Student: How does a binder cover a surface where greasy patches lie among charged side chains and backbone polar groups? That is the problem at this site on a putative NADH dehydrogenase-like protein from Candidatus Promineifilum.

The target sequence is: MNGPNYLERAETILAQWLGELTRPQANRINVAIEAADLLPAIHALVDARWGYLAAITGLDPGEATGALWVLYHFAEGAAVVTLQVTVPREQPVVPTIRDLIPLAGIYEQELGEVLGVGISGAPVGGRLFLPDDWPDDVYPLRKEFQPA

The starting minibinder is: GSSGGLSAKELMKMLEEGHAIRMQFIEDKMQIFKDKGVATDKMVEIFQELQKENEMIYEQQMEAARKREEEENQ

Co-folded model of the target and the binder:
């Protein structure tokens, strides 16, 4: 059983940054991480060679919260570790991780386009996902969005 | 030496499971955009390219694991 217990290893790697931890499934943990701790935490996972970045997901939990959530999903075998960052809805910004994980750039661009989260330290680019004539400041994954 | 406690067969199973999880994340993202009525041809193409990149990485990992299995069987 030692080799497949990836989640215990991930918890050890992330021990100094653990905030609220939940276990939505047997092979999944969700760990709340402060935005300022995101780069150090991901750097630790990369240095330990724990898994791969599977996705970056942006979620809008509702305007009443004053927040948006950004979820960094790492997978190793069947195990998933999700780092959850909460950002203020009015100035939602996370640091780029693309110097550590180049593939993240595609997901970061998606996040900015569809949820309006700024990516500090990333180059400013044109649209990759939404059509060129999409209205500025309209984010389809925000709760207030109403398709035409 | 540095096997880390996984046989080549166990490594291949874990690579397959990890690959399935990464592909499922991309499928789930596409479904969210479809459900909100905002999936575009451009968006689908980008997610398909991400799937192709993940498939290429998976095939490289599996090739290395198969070579390791051949060495273990000699």
């Amino acid at each position: 059983m030692n080799g497949p217990n990836y989640l215990e290893r991930a918890e050890t790697i992330l021990a100094q940054w653990l905030g609220e931890l939940t276990r939505p499934q047997a092979n999944r943990i969700n760990v709340a991480i402060e935005a300022a701790d995101l780069l150090p935490a991901i750097h630790a996972l990369v240095d330990a060679r724990w898994g791969y970045l599977a996705a970056i997901t942006g979620l809008d939990p509702g305007e009443a919260t004053g927040a948006l959530w950004v979820l960094y999903h790492f997978a190793e075998g069947a195990a998933v570790v999700t780092l959850q960052v909460t950002v203020p809805r009015e100035q939602p910004v996370v640091p780029t991780i693309r110097d550590l994980i180049p593939l993240a750039g595609i997901y970061e661009q998606e996040l900015g386009e569809v949820l309006g989260v700024g990516i500090s330290g990333a180059p400013v680019g044109g649209r990759l996902f939404l059509p060129d004539d999409w209205p500025d400041d309209v984010y389809p994954l925000r709760k207030e969005f109403q398709p035409a | 030496g540095s096997s880390g406690g996984l046989s080549a067969k166990e490594l291949m199973k874990m690579l397959e499971e990890g690959h399935a999880i990464r592909m499922q994340f991309i499928e789930d993202k596409m479904q969210i955009f479809k459900d909100k009525g905002v999936a575009t041809d451009k968006m689908v193409e980008i997610f398909q390219e991400l799937q192709k990149e993940n498939e290429m990485i998976y095939e490289q990992q599996m090739e290395a694991a198969r070579k390791r299995e051949e060495e273990e069987n000699q």

Tutor: Burying nonpolar surface generally pays, while burying a polar group costs energy unless it finds a partner. The binder meets this surface with two helices and the loop between them. All structures and binding outcomes here are computed, not measured. Each design is compared with the baseline, the best design so far.

Student: Binder F25, in the first helix, lies against target A54, A55 and H73. Would F25S be expected to raise or lower binding?

Tutor: It is predicted to lower it, and by a lot. The variant has no reliable modelled pose. Small alanines presumably leave room for a broad ring, and serine cannot fill that space.

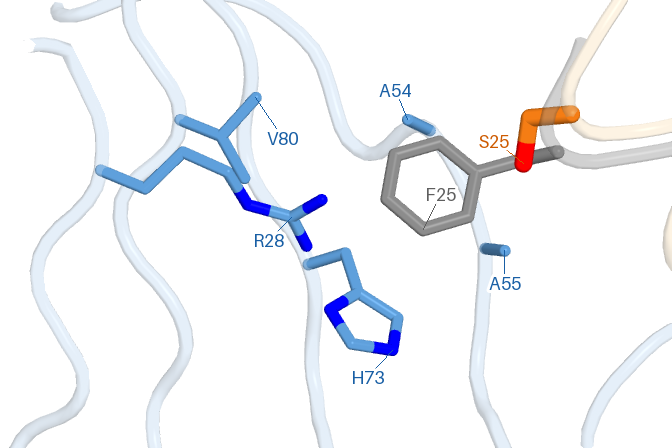
F25S laid onto the earlier design's pose near target A54, A55 and H73, with the old side chain gray, the new one orange and target residues blue. The close-ups each come from a single predicted structure, whose polar contacts are dashed; the text counts only contacts that most of the models share.

Student: Binder M14, earlier in that helix, touches target Y6. Give me a call on M14H: keep, cut, or indifferent?

Tutor: Keep; predicted binding improves greatly, making this the baseline. Histidine retains Y6, reaches target E76 and G77, and hydrogen-bonds to E76. Its ring probably suits a spot with both an aromatic neighbor and an acid.

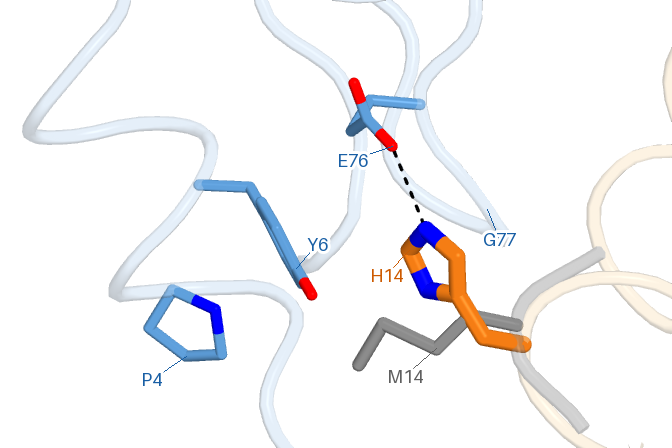
M14H with target Y6, E76 and G77.

Student: Binder K29, in the first helix, forms a salt bridge with target E110, hydrogen-bonds to the I56 backbone and rests against Y107. Is K29L bad news for predicted binding?

Tutor: Yes, very bad news in the prediction, with no dependable pose. Leucine can supply neither polar interaction, so it probably leaves those target groups without a partner.

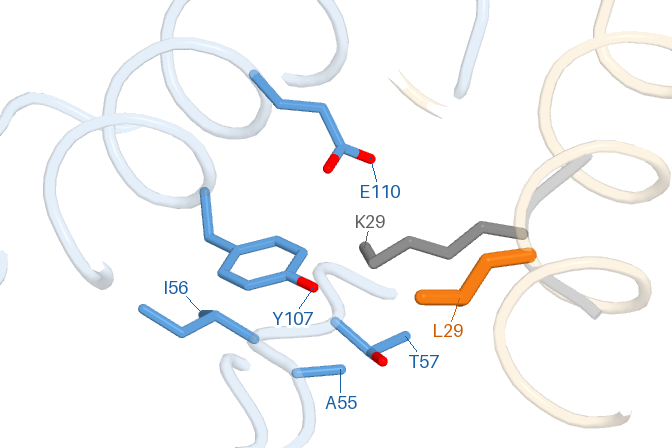
K29L laid onto the earlier design's pose near target I56, Y107 and E110.

Student: Binder I21, in the same helix, touches target A75 and V80. Does I21V compromise modelled binding?

Tutor: No, it is predicted to match the baseline, which stays. Valine contacts target A78 instead, so this patch seems to accept either branched hydrophobe.

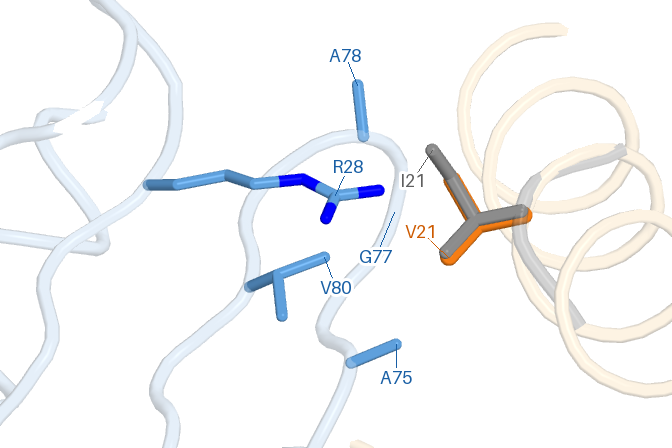
I21V with target A75, A78 and V80.

Student: Binder H14 has its hydrogen bond to target E76, plus contacts with Y6 and G77. Would H14F be expected to raise or lower binding?

Tutor: Lower it, according to the prediction. Phenylalanine touches all three residues but cannot make the hydrogen bond, suggesting that histidine offers more than a flat ring.

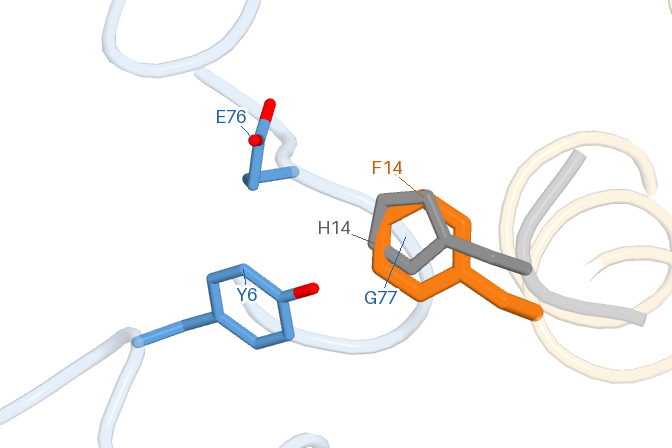
H14F with target Y6, E76 and G77.

Student: Binder M43, in the second helix, sits against target F129 and L130. Your call on M43A?

Tutor: Keep; modelled binding improves, and this becomes the baseline. Alanine retains only F129, while binder F33 gains contact with F129 and binder I32 with target L141. Other contacts disappear, so the reason is uncertain, but a smaller side chain may let the neighbors settle better.

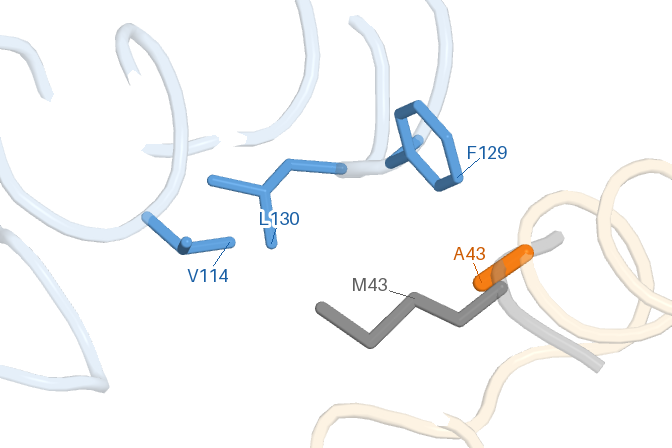
M43A with target F129 and L130.

Student: Binder F33, in the first helix, now touches target E110, V114 and F129. Is F33Y bad news?

Tutor: Neither good nor bad, by prediction, so F33 stays. Tyrosine preserves those contacts and hydrogen-bonds to E110. The new bond may only repay the cost of taking its hydroxyl out of water.

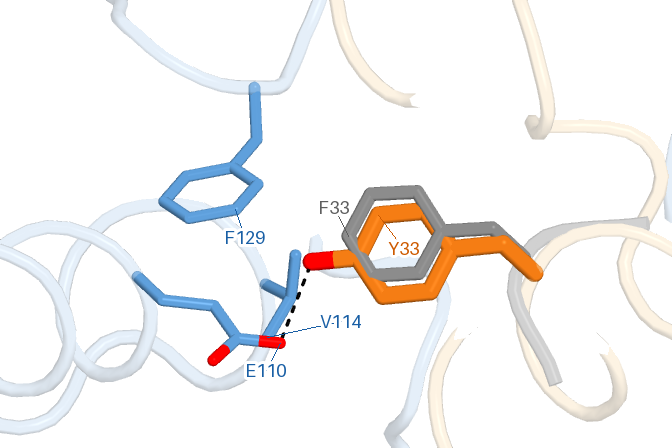
F33Y with target E110, V114 and F129.

Student: At the binder's tip, the G1 backbone hydrogen-bonds to target Y52. Binder R22, in the first helix, touches target A54, and binder I46, in the second, touches target L128 and F129. Does G1S+R22T+I46T compromise predicted binding?

Tutor: No, computed binding matches the baseline, and none is carried forward. S1 has no stable contact. Both threonines preserve the packing, with T22 adding a hydrogen bond to target Y52 and T46 one to the L128 backbone. Gains and losses may cancel, but this design cannot separate them.

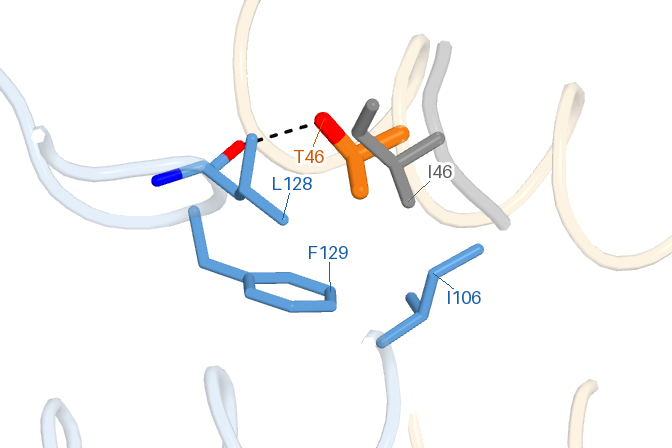
I46T with target L128 and F129.

Student: Binder K42, in the second helix, forms a salt bridge with target D132, hydrogen-bonds to the R127 and L130 backbones and touches L128. Is K42E predicted to raise or lower binding?

Tutor: Neither; it is expected to leave binding unchanged, so K42 stays. Glutamate loses those bonds and only grazes L128. The contacts don't explain this tolerance, though polar bonds exposed to water often contribute little.

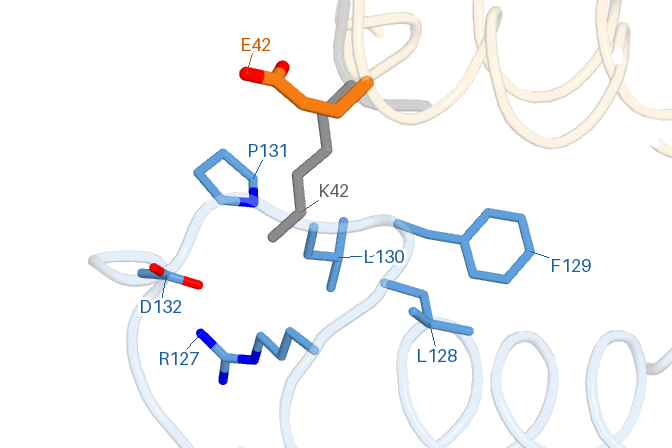
K42E with target R127, L128, L130 and D132.

Student: Binder S2, in the N-terminal tail, uses its backbone to hydrogen-bond with target R49 and E76. Keep or cut S2R?

Tutor: Indifferent; predicted binding is flat, and the baseline stands. Arginine finds no lasting contact, while binder H14 gains a hydrogen bond to the target G77 backbone. The tail's bonds appear dispensable.

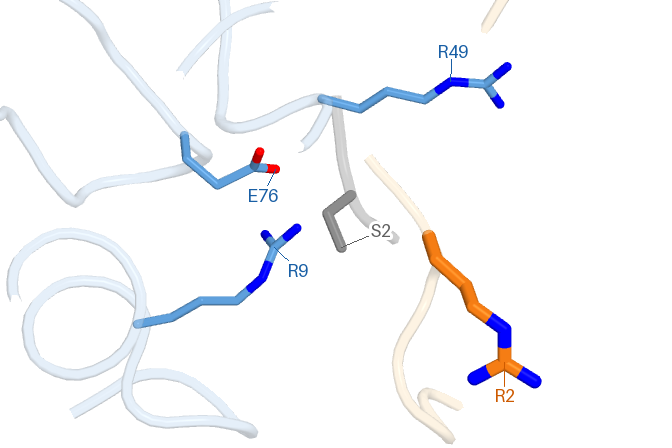
S2R with target R49 and E76.

Student: Binder G4, also in the tail, has no persistent target contact. Is G4L bad news?

Tutor: No, the prediction is neither good nor bad, and G4 stays. Leucine finds no stable partner either, so its extra nonpolar surface probably goes unused.

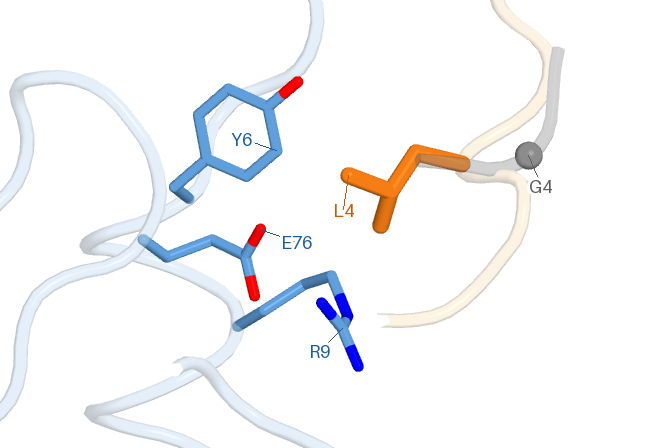
G4L with target Y6, R9 and E76.

Student: Binder G1 has that backbone hydrogen bond to target Y52. Does G1S alone compromise computed binding?

Tutor: No, it is expected to match the baseline, which stays. The bond goes and serine makes no regular contact, as might be expected of a mobile chain end.

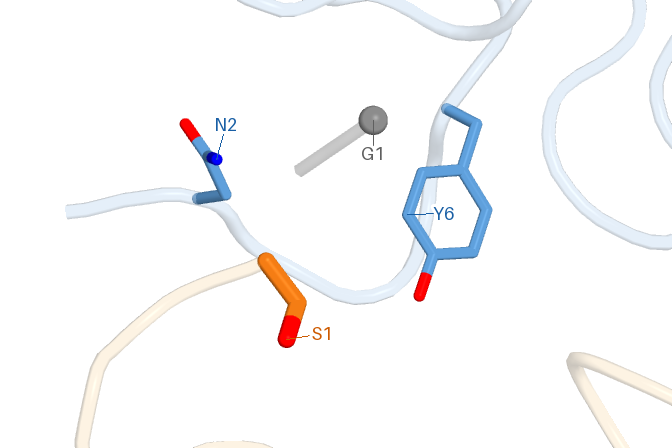
G1S near target N2 and Y6, with the old binder laid onto the new pose.

Student: Binder I26, in the first helix, just brushes target Y107. Would I26L be expected to raise or lower binding?

Tutor: Most likely neither, so I26 stays. Leucine lies more fully against Y107, but the added contact is apparently too modest to matter.

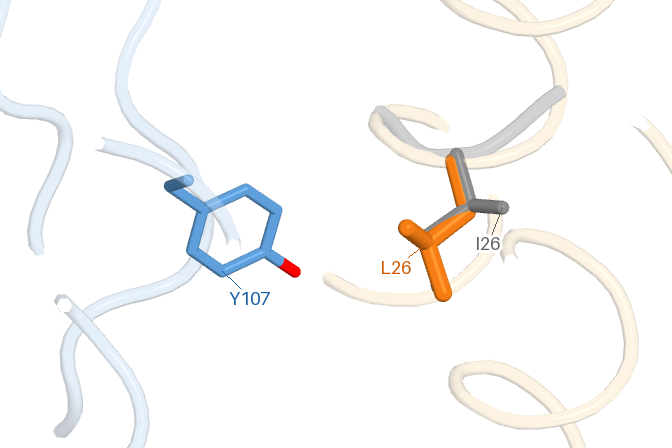
I26L with target Y107.

Student: Back to binder K29, which bonds to target E110 and the I56 backbone and touches Y107. What is the call on K29M?

Tutor: Cut; predicted binding worsens sharply, and no trustworthy pose emerges. Methionine is long and flexible like lysine, but uncharged. Together with leucine, it points to the charged amino group as what this position needs.

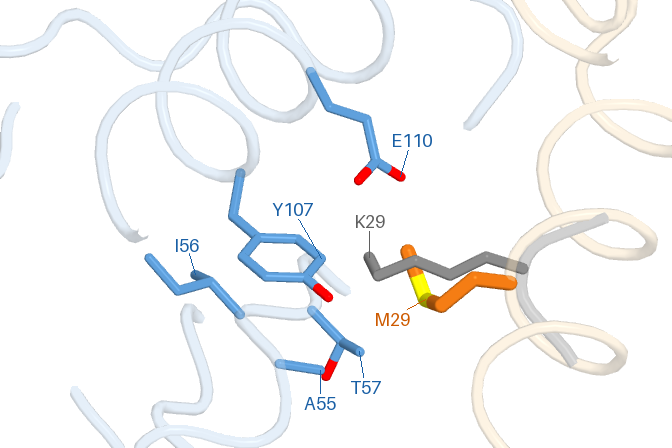
K29M laid onto the earlier design's pose near target I56, Y107 and E110.

Student: Binder H14 still touches target Y6 and G77 and bonds to E76. With alanine now at binder position 43, is H14M bad news?

Tutor: Yes, modelled binding falls. Methionine touches only Y6. Both replacements for histidine lack the E76 hydrogen bond and both fare worse, which supports that bond as the source of its advantage.

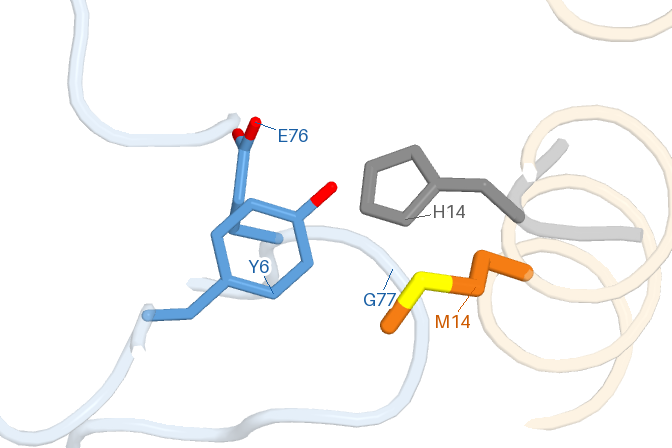
H14M with target Y6, E76 and G77.

Student: Binder F47, in the second helix, rests on target F129. Does F47Q compromise modelled binding?

Tutor: Yes, the prediction says it does, so F47 stays. Glutamine only skims target F129 and E110. A polar amide is probably a poor substitute for one aromatic ring against another, even though new contacts appear elsewhere.

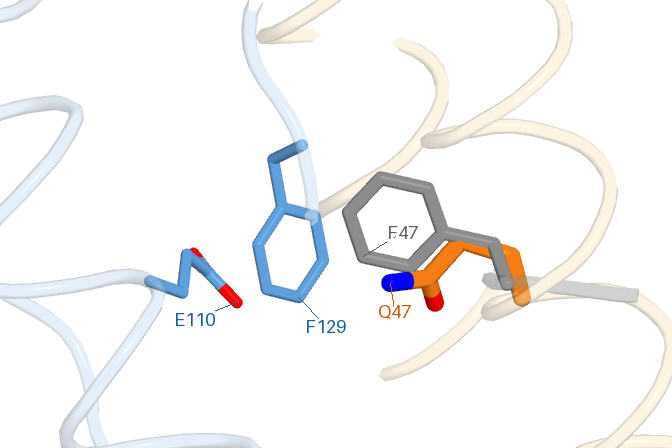
F47Q with target E110 and F129.

Student: Binder L50, a turn further along, contacts target I106 and Y107. Is L50M predicted to raise or lower binding?

Tutor: Neither, in all likelihood, and L50 stays. Methionine covers the same two residues, suggesting that this patch accepts nonpolar side chains of similar size.

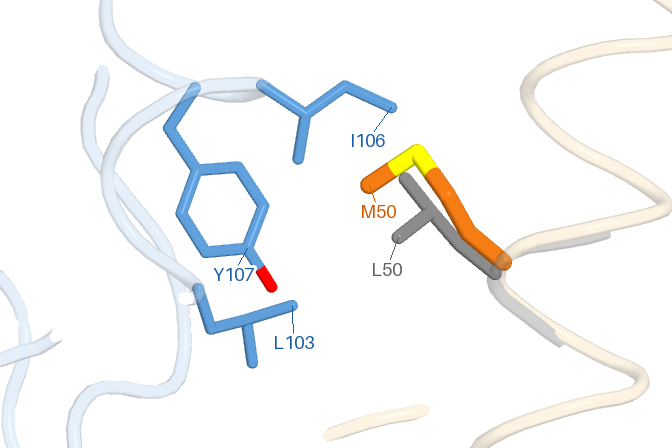
L50M with target I106 and Y107.

Student: Again binder G1, with its backbone bond to target Y52. Keep or cut G1L?

Tutor: Indifferent; computed binding is flat, so the baseline holds. Like serine, leucine loses the bond and settles on nothing. This position seems to contribute little.

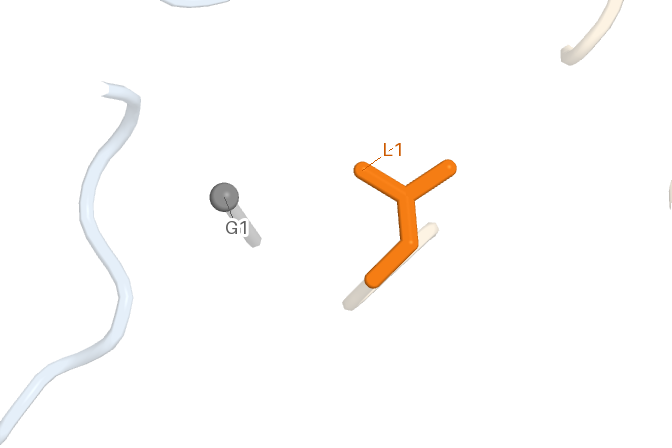
G1L, with the old binder laid onto the new pose and no target residue close enough to be drawn.

Student: Binder S2 bonds through its backbone to target R49 and E76. Binder V38, in the connecting loop, touches target L130, W134 and P140, and binder I46 touches target L128 and F129. Is S2R+V38L+I46T bad news?

Tutor: No, it is good news: predicted binding improves, and all three enter the baseline. R2 only grazes target Y6 and E76. L38 holds W134 and P140 but loses L130, and T46 keeps its packing while hydrogen-bonding to the L128 backbone. Binder H14 also gains a bond to the target G77 backbone.

S2R is neutral alone, and I46T appears earlier in a neutral combination. That makes V38L a tempting explanation, but it is never tested alone, so the gain belongs to the set.

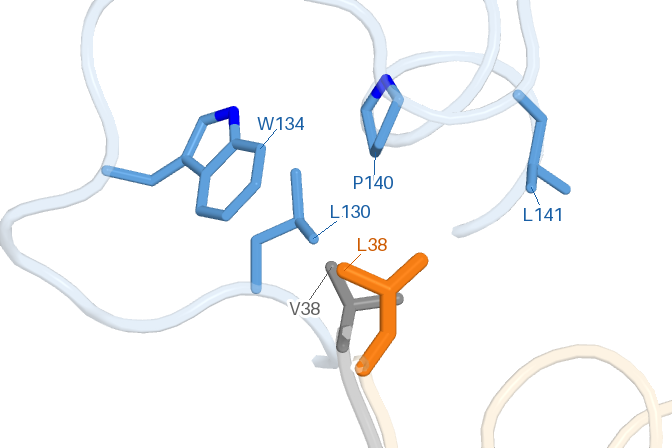
V38L with target L130, W134, P140 and L141.

Student: Which design is best overall?

Tutor: This one, which carries S2R+M14H+V38L+M43A+I46T. It is predicted to bind far better than the starting design, with a confidently modelled interface.

Its sequence is: GRSGGLSAKELMKHLEEGHAIRMQFIEDKMQIFKDKGLATDKAVETFQELQKENEMIYEQQMEAARKREEEENQ

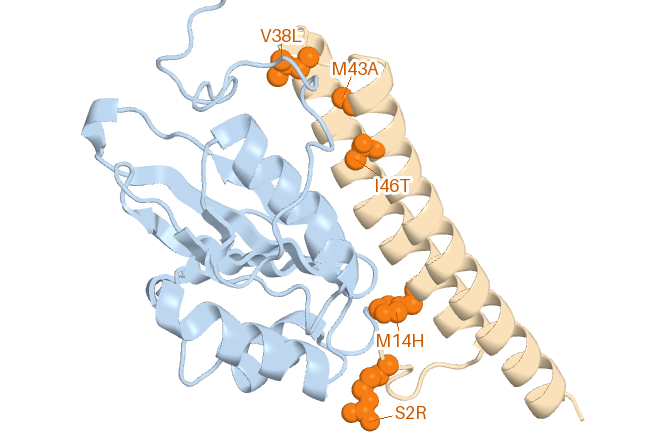
The whole final complex, with the target pale blue, the binder pale orange and side chains that differ from the start as orange spheres.

Student: So what does this target want from a binder?

Tutor: The predictions favor three features on the binder's first helix: a large ring at 25 over target A54, A55 and H73; lysine at 29, pairing with target E110 and the I56 backbone; and histidine at 14, beside target Y6 and bonded to E76.

Around target F129, they favor phenylalanine at binder position 47 and alanine over methionine at 43, with either phenylalanine or tyrosine at 33. Leucine at 38 and threonine at 46 are supported only as part of a combination. Binder positions 21, 26 and 50 accept the similar hydrophobes tried.

The predictions argue against a small polar residue at 25, an amide at 47, and nonpolar replacements at 14 or 29. They show little to gain from single substitutions in the tail. Nor does every polar bond count equally: binder K42 can lose its salt bridge with no predicted cost, whereas both replacements for K29 are predicted to weaken binding severely.